Engineer: What is the starting design, and how does it sit on its target? The target is a DUF2963 domain-containing protein from Candidatus Phytoplasma solani, and the binder is a nanobody.

Target sequence: MVRPLKTINNQRRIKKMQKAKEYQTINYQSDGKTINFIEEFDPSTDKPVKTTFYQSDGTTVDYISEFDPSTRKIVKVTNFQQDGTTVDSISDFDPSTGKKVKTINYRSDGTIIDIFNF

Starting nanobody: QVQLVESGGGLVQAGGSLRLSCAASGYTLSNYAMGWFRQAPGKEREGVAAMYWSDGSTLYADSVKGRFTISRDKGKNTVYLQMDSLKPEDTATYYCAAEDAVSVRRSRPHWGQGTQVTVSS

Structure prediction before any mutation:
């Protein structure tokens, strides 16, 4: 087992977490209390597979980056609207070049505004 | 703010050629991809050709490969679409578009106003 979740505020409850989904680290904002982002790791490689970024309140999701396990480059980013639950856009990236290859933009009702598809 | 201005559309007979231009202003394009999309009445907008500004690499729709060529003038922040061997099915409004191709933060494509290309038989 690599390291449990790293947070001063959560040390007593997290030190014993050993499940694969609980292989994550929490990065805090400068106040040491408000979450900035959470990284999730592949337990077999100890490499990031997903990072969830939060808005300044530390509870509302801003965007999620997903990584290709072999190249460790971003392959997908989901951006959320201000509510943190409604999808604003989804972008796909080519893992070999790191270049964006597709973006789907959504209205607040979940319908598609447009697709930028290279 | 990025502004895109297309020009060069018009009426041409089948087998003819046109060259579209798209000038970008207001931004440095180094992280952008610029490209051409087209939309015929009653159809969805489709990608035609794109160029990544950072390294000049290009992408083409299968329907235009060998007939259309995207190029750029870096000094003028301008992309061009050379359209050769035009067919009536190429008739559409052609839109220039630009999107940040590198940033993970939210971004929206910038679209030009469109320029009409009409290919008569």
């Amino acid at each position: 087992m690599v390291r449990p979740l790293k947070t001063i505020n959560n040390q007593r409850r997290i030190k014993k977490m050993q499940k694969a989904k609980e292989y994550q680290t929490i990065n805090y904002q400068s106040d040491g209390k408000t979450i900035n982002f959470i990284e999730e790791f592949d337990p077999s490689t100890d490499k990031p597979v997903k990072t969830t970024f939060y808005q300044s309140d530390g509870t509302t999701v801003d965007y999620i980056s997903e990584f290709d396990p072999s190249t460790r480059k971003i392959v997908k980013v989901t951006n959320f609207q201000q509510d943190g639950t409604t999808v604003d856009s989804i972008s796909d990236f080519d893992p070999s070049t790191g270049k964006k290859v597709k973006t789907i933009n959504y209205r607040s009702d979940g319908t598609i505004i447009d697709i930028f598809n290279f | 703010q990025v502004q895109l201005v297309e020009s060069g559309g018009g009426l041409v007979q089948a087998g003819g050629s046109l060259r579209l231009s798209c000038a970008a202003s207001g931004y440095t394009l180094s992280n952008y991809a610029m490209g051409w999309f087209r939309q015929a009445p009653g159809k969805e907008r489709e990608g035609v050709a794109a160029m990544y500004w950072s390294d000049g690499s290009t992408l083409y729709a299968d329907s235009v490969k060998g007939r259309f060529t995207i190029s750029r003038d870096k000094g003028k922040n301008t992309v061009y679409l050379q359209m050769d061997s035009l067919k009536p099915e190429d008739t559409a409004t052609y839109y220039c578009a630009a999107e940040d191709a590198v940033s993970v933060r939210r971004s929206r494509p910038h679209w030009g106003q469109g320029t009409q290309v009409t290919v008569s038989s």

Analyst: Every structure and outcome here is computed from a predicted interface, not measured. Numbering runs sequentially along each chain, without an antibody scheme.

The nanobody lies across the target's strands and adjoining loops. Its Phe37, Ala97, Glu99, Pro109 and Trp111 surround target Phe116, while its Ala33, Tyr52 and Leu59 meet target Phe118. Its CDR3 loop hydrogen-bonds to target Lys100 and extends arginines toward target Asp62 and Asp88. This design is the first baseline.

Engineer: Could tyrosine 52 to arginine, in CDR2, weaken the interaction?

Analyst: Unlikely; predicted binding stays similar, and the baseline stands. Arginine keeps tyrosine's contact with target Lys99 and its hydrogen bond to the target Lys100 backbone. It loses target Phe118 and brings a like charge near Lys99, but new contacts elsewhere may compensate.

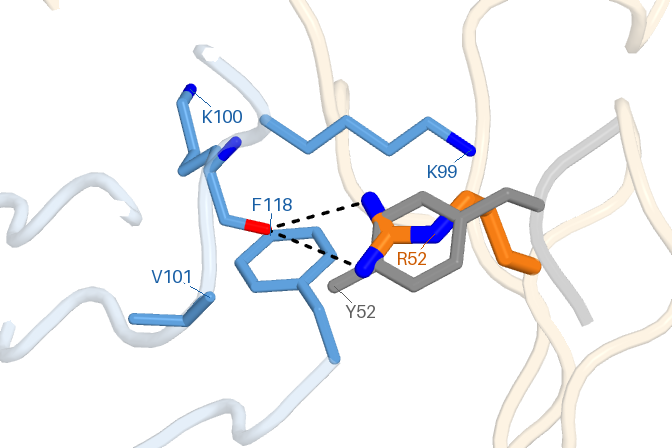
Tyrosine 52 to arginine, with the old side chain gray, the new one orange, and target Lys99, Lys100 and Phe118 blue. Throughout, dashed lines are the polar contacts of just the one model drawn; the text goes by what most predictions agree on, which may be fewer bonds.

Engineer: Up, down or flat: how does serine 57 to glycine affect binding?

Analyst: Flat, in the prediction, so serine stays. This CDR2 position loses its hydrogen bond to target Lys99, which suggests that bond contributes little.

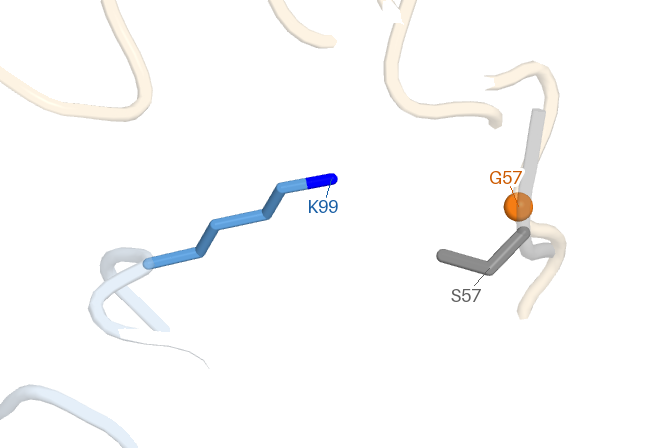
Serine 57 to glycine, beside target Lys99.

Engineer: Say whether this CDR3 combination raises binding: alanine 101 to tyrosine, arginine 105 to leucine, arginine 108 to glutamine and proline 109 to phenylalanine.

Analyst: It doesn't; predicted binding falls sharply, and no reliable pose emerges. In the baseline, the arginines form salt bridges with target Asp62 and Asp88, the alanine bonds to target Lys100 through its backbone, and the proline touches target Phe116. Lost charge or added bulk could be responsible, but no mutation is isolated.

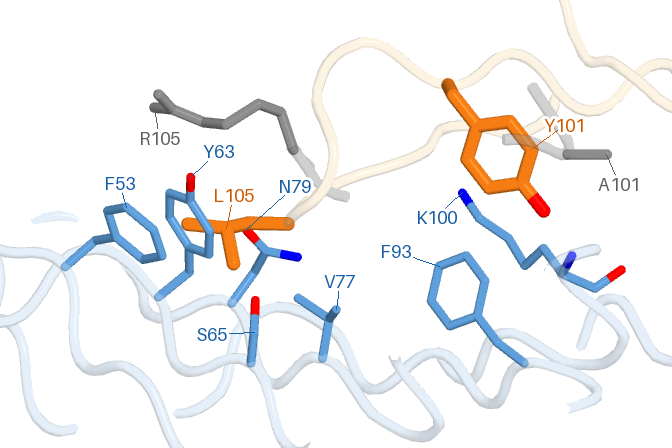
Arginine 105 to leucine and alanine 101 to tyrosine, overlaid on the baseline pose near target Tyr63, Asn79 and Lys100.

Engineer: Does valine 104 to leucine favour or disfavour binding?

Analyst: It is predicted to do neither, so valine remains. Both CDR3 side chains touch target Val77, while leucine trades target Tyr63 for Ile74 and Phe93. This hydrophobic patch seems to accept either.

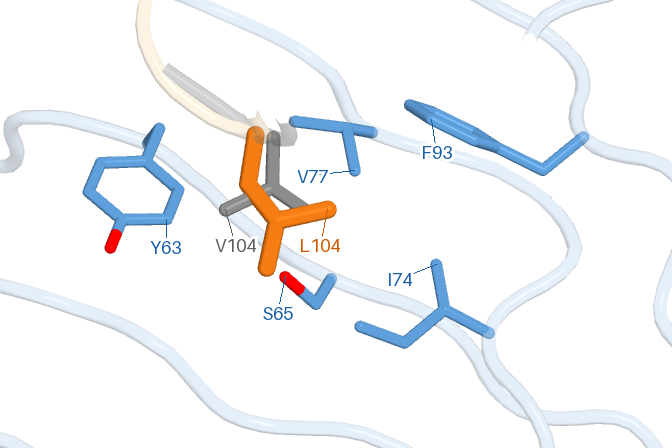
Valine 104 to leucine, among target Tyr63, Ile74, Val77 and Phe93.

Engineer: With glycine 35 to phenylalanine, would the binder hold on more firmly?

Analyst: Yes, more firmly in the model, and this becomes the baseline. Glycine at this CDR1 position makes no lasting contact, whereas the new ring reaches target Phe116 and Phe118. Filling space beside those aromatics probably outweighs the hydrogen bonds lost elsewhere.

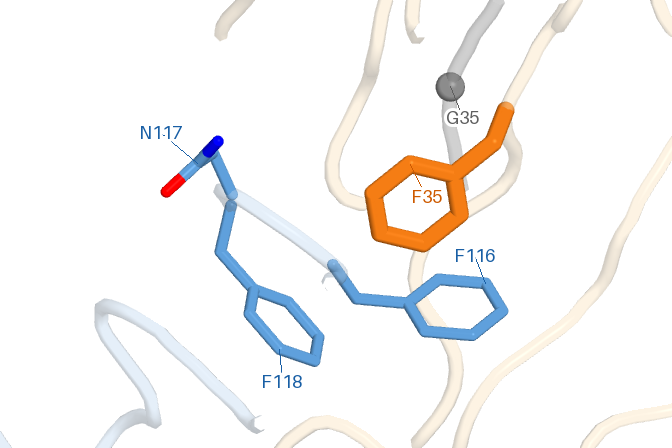
Glycine 35 to phenylalanine, beside target Phe116, Asn117 and Phe118.

Engineer: Is arginine 106 to threonine a gain-of-affinity mutation?

Analyst: No, it reduces predicted affinity. In this baseline, the CDR3 arginine forms a salt bridge with target Asp88 and hydrogen bonds with target Asn79 and Asn105. Threonine only grazes target Asn79 and Lys100, apparently lacking the reach and charge for this polar patch.

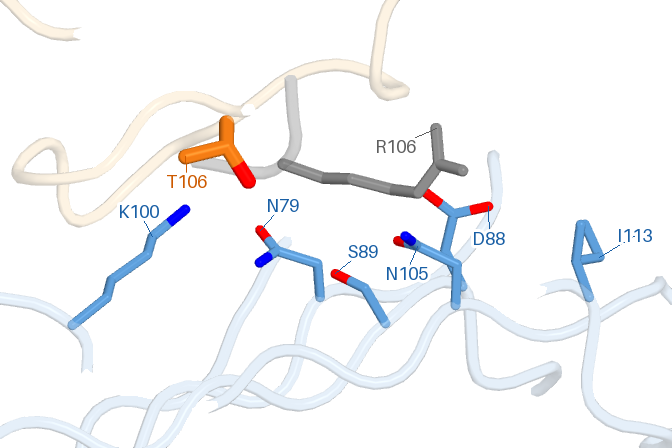
Arginine 106 to threonine, near target Asn79, Asp88 and Asn105.

Engineer: Could tyrosine 52 to arginine weaken the interaction now that the binder has Phe35?

Analyst: Unlikely; it is predicted to strengthen it, and it joins the baseline. Locally the exchange looks as before, with target Lys99 and Lys100 retained and Phe118 lost. Elsewhere, binder Phe35 gains target Asn117, and binder Asp100 gains a salt bridge with target Lys100. The benefit may therefore be indirect and depend on the neighbours.

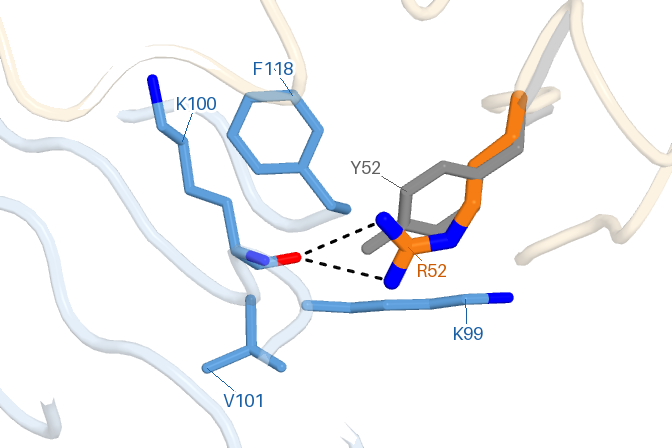
Tyrosine 52 to arginine, near target Lys99, Lys100 and Phe118.

Engineer: Up, down or flat for leucine 59 to alanine, glutamate 99 to phenylalanine, aspartate 100 to glutamate and arginine 108 to glycine together?

Analyst: Far down, by prediction, with no dependable placement. The baseline's leucine and glutamate contact the target's terminal stretch around Phe118, while its aspartate and arginine pair with target Lys100 and Asp88. With so much altered, the cause is unresolved.

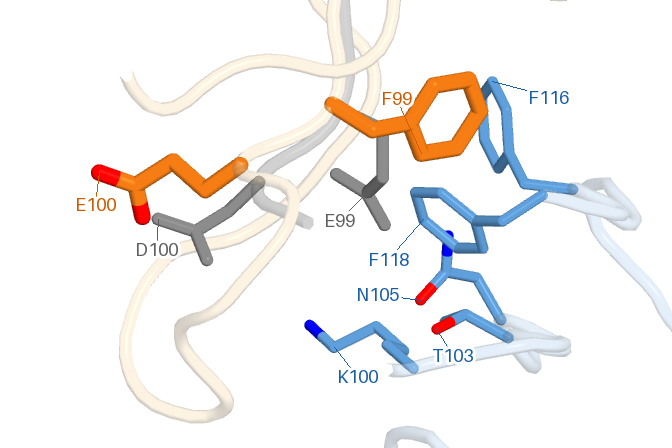
Glutamate 99 to phenylalanine and aspartate 100 to glutamate, overlaid on the baseline pose near target Lys100, Phe116 and Phe118.

Engineer: Say whether serine 103 to arginine raises binding.

Analyst: It doesn't; computed binding drops steeply, and the pose becomes uncertain. This CDR3 serine bonds to target Lys100 through its backbone, which arginine could also do, so the contacts don't explain the drop.

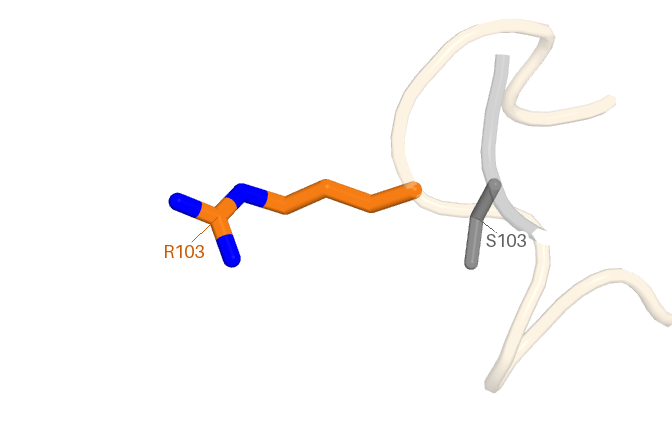
Serine 103 to arginine, overlaid on the baseline pose, with no target residue close enough to draw.

Engineer: Comment on whether phenylalanine 35 to methionine favours or disfavours binding.

Analyst: It strongly disfavours predicted binding. Methionine keeps target Phe116 but loses Asn117 and Phe118, and binder Asp100 loses its salt bridge. A flexible chain seems a poor substitute for a broad ring here, though that hardly explains so large a fall.

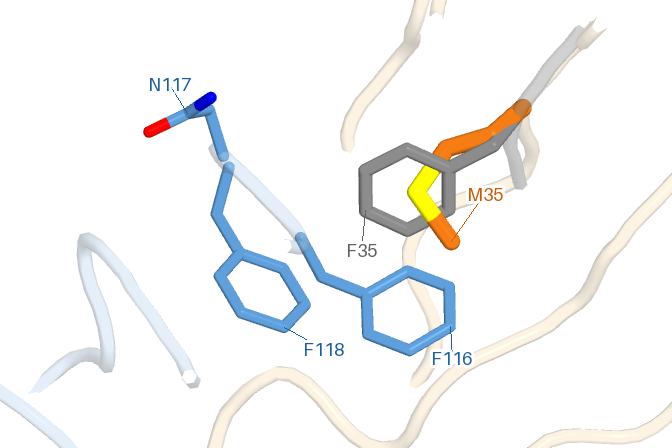
Phenylalanine 35 to methionine, beside target Phe116, Asn117 and Phe118.

Engineer: Would arginine 105 to valine give a firmer hold?

Analyst: No, a less firm one is expected. Valine still rests against target Tyr63, but the salt bridge to target Asp62 and the hydrogen bond to target Asn79 disappear. Hydrophobic contact alone seems insufficient at this CDR3 position.

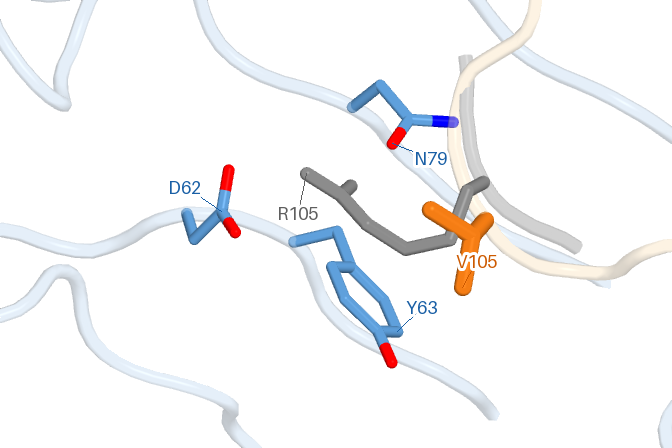
Arginine 105 to valine, near target Asp62, Tyr63 and Asn79.

Engineer: Does arginine 106 to leucine bring a gain in affinity?

Analyst: No, modelled affinity falls. Leucine preserves the backbone bond to target Asn79 and touches target Asp88, but loses the arginine's current links to the target, a salt bridge with Asp62 and a hydrogen bond to the Phe80 backbone. As with threonine, removing positive charge near these aspartates appears costly.

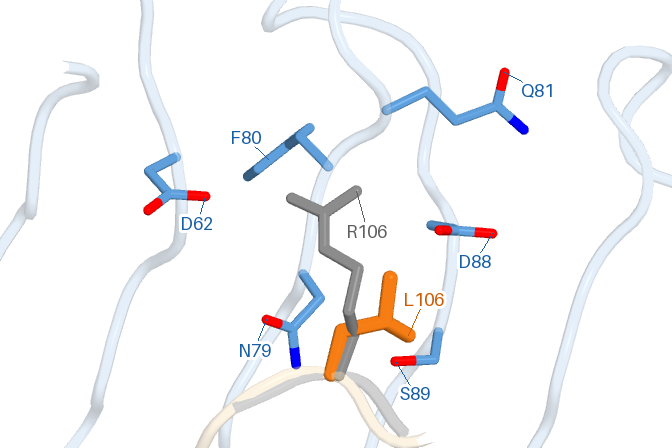
Arginine 106 to leucine, among target Asp62, Asn79, Phe80 and Asp88.

Engineer: Could aspartate 100 to tyrosine weaken the interaction?

Analyst: Yes, it is predicted to weaken it. The backbone bond to target Lys100 survives, but neutral tyrosine cannot keep the salt bridge. Binder Ser103, Val104 and Arg105 also lose polar contacts, suggesting a disturbance that spreads along CDR3.

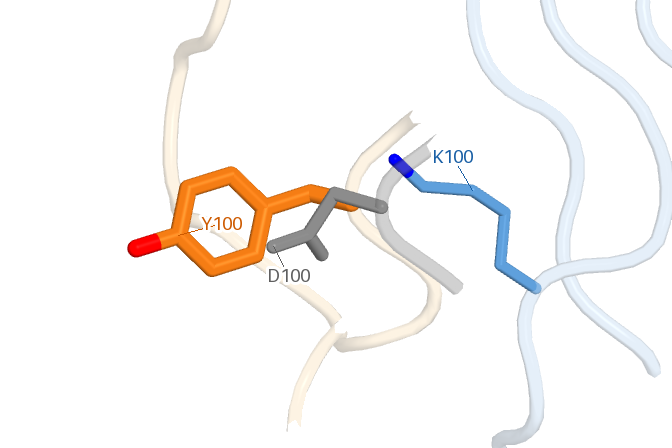
Aspartate 100 to tyrosine, beside target Lys100.

Engineer: Up, down or flat for glutamate 99 to isoleucine?

Analyst: Flat, as computed, so the baseline still carries only the Phe35 and Arg52 mutations. Isoleucine lies against target Phe116 and Phe118, as glutamate does, while contacts elsewhere come and go. This CDR3 position apparently needs no negative charge, yet hydrophobicity alone brings no gain.

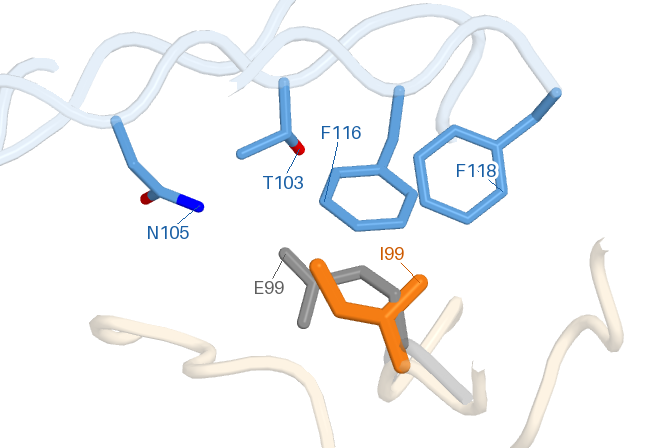
Glutamate 99 to isoleucine, near target Thr103, Asn105, Phe116 and Phe118.

Engineer: Say whether glutamate 99 to tyrosine raises binding.

Analyst: It does in the prediction, and it enters the baseline. Tyrosine retains both target phenylalanines, reaches target Thr103 and hydrogen-bonds to target Asn105. A ring with a polar tip plausibly suits this boundary between aromatic and polar surface better than isoleucine does. The gain comes although binder Asp100 loses its salt bridge.

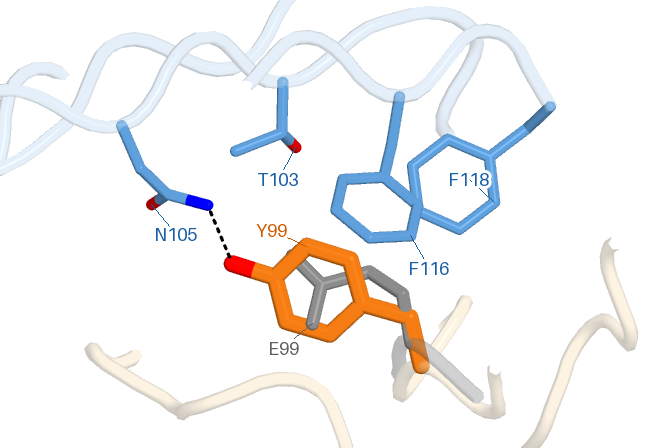
Glutamate 99 to tyrosine, near target Thr103, Asn105, Phe116 and Phe118.

Engineer: Do aspartate 55 to serine, tyrosine 99 to arginine, arginine 105 to leucine and arginine 108 to lysine together favour or disfavour binding?

Analyst: They heavily disfavour modelled binding, and the nanobody sits differently. Its positions 99, 105 and 108 make no stable contact, and position 55 exchanges a salt bridge with target Lys99 for glancing contacts elsewhere. Losing aromatic packing and charge pairing together may explain this, but no single mutation can be blamed.

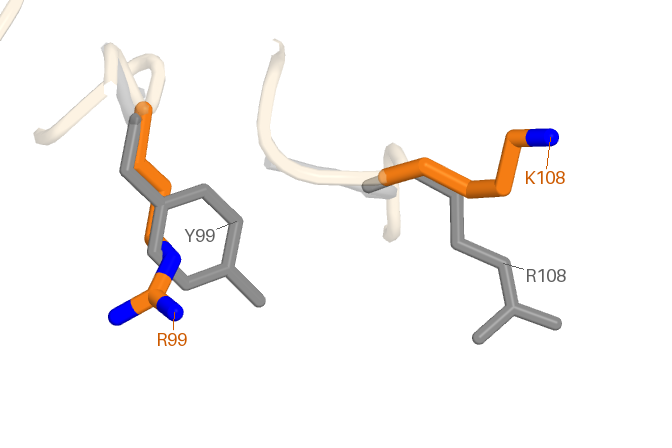
Tyrosine 99 to arginine and arginine 108 to lysine, with the old binder overlaid on the new pose and no target residue close enough to draw.

Engineer: With phenylalanine 35 to glycine, arginine 52 to tyrosine, tyrosine 99 to glutamate and valine 104 to proline, would the binder hold more firmly?

Analyst: No, far less firmly by prediction, and without a trustworthy pose. This trial undoes every retained mutation. Proline also replaces a valine that touches target Val77 and Phe93 and bonds through its backbone to target Asn79. Being rigid and lacking an amide hydrogen, proline may add to the damage.

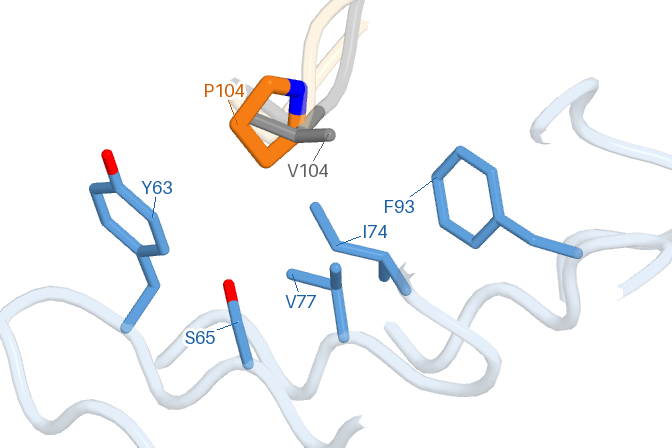
Valine 104 to proline, among target Tyr63, Val77 and Phe93.

Engineer: Is the combination of alanine 33 to glycine, arginine 52 to leucine, aspartate 100 to serine and serine 103 to arginine a gain in affinity?

Analyst: Yes, predicted affinity improves, and all four are kept. Binder Leu52 meets target Phe118 and removes the like charge beside target Lys99, while binder Gly33 only brushes Phe118. Binder Ser100 and Arg103 retain backbone bonds to target Lys100, and binder Ala101 regains one. Target Lys99 gains contact with binder Val102 but loses its salt bridge with binder Asp55.

Leucine's fit is a plausible contributor, but the trial cannot assign credit. Arg103, so damaging alone in an earlier baseline, is tolerated in this company.

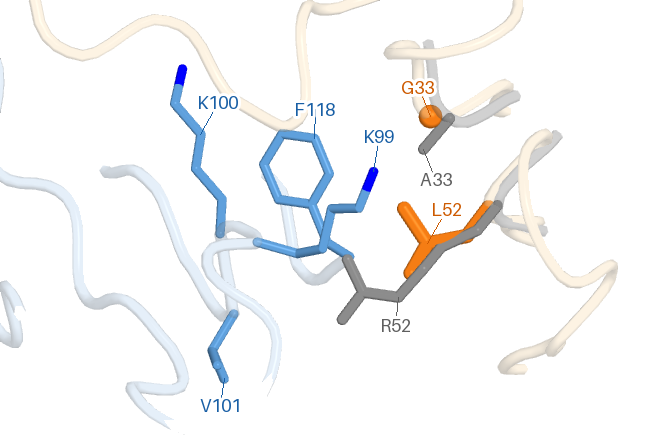
Arginine 52 to leucine and alanine 33 to glycine, near target Lys99, Lys100 and Phe118.

Engineer: Which design comes out best overall?

Analyst: That last one, which is predicted to bind far better than the start. It carries Gly33, Phe35, Leu52, Tyr99, Ser100 and Arg103.

Final nanobody: QVQLVESGGGLVQAGGSLRLSCAASGYTLSNYGMFWFRQAPGKEREGVAAMLWSDGSTLYADSVKGRFTISRDKGKNTVYLQMDSLKPEDTATYYCAAYSAVRVRRSRPHWGQGTQVTVSS

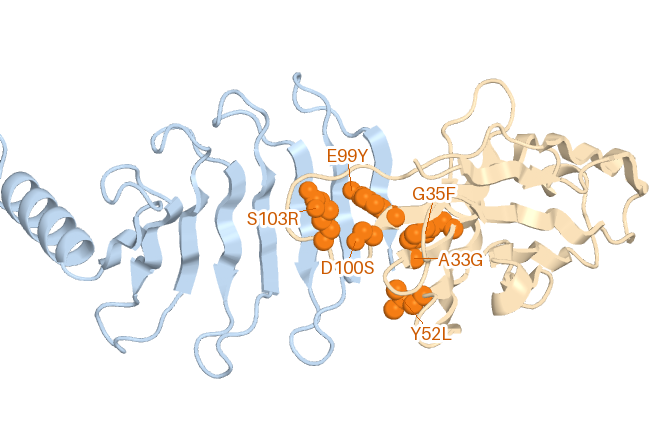
The final complex, with the target pale blue, the binder pale orange and side chains that differ from the start as orange spheres.

Engineer: What does this target want from a binder?

Analyst: The predictions favour a hydrophobic cradle around target Phe116 and Phe118. The clearest gains there come from phenylalanine at binder position 35 and tyrosine at 99, whose hydroxyl can reach target Asn105. Binder Phe37, Leu52, Leu59, Ala97, Pro109 and Trp111 complete the cradle.

They also favour arginines at binder positions 105 and 106, facing target Asp62 and Asp88. Binder Arg108 pairs there too, although no trial changes it alone. Valine or leucine suits binder position 104, and the CDR3 backbone holds target Lys100, while side-chain preferences at binder positions 52, 100 and 103 appear to depend on context.

The predictions argue against giving up the ring at 35, neutralising 105 or 106, placing tyrosine at 100 and, less certainly, placing proline at 104.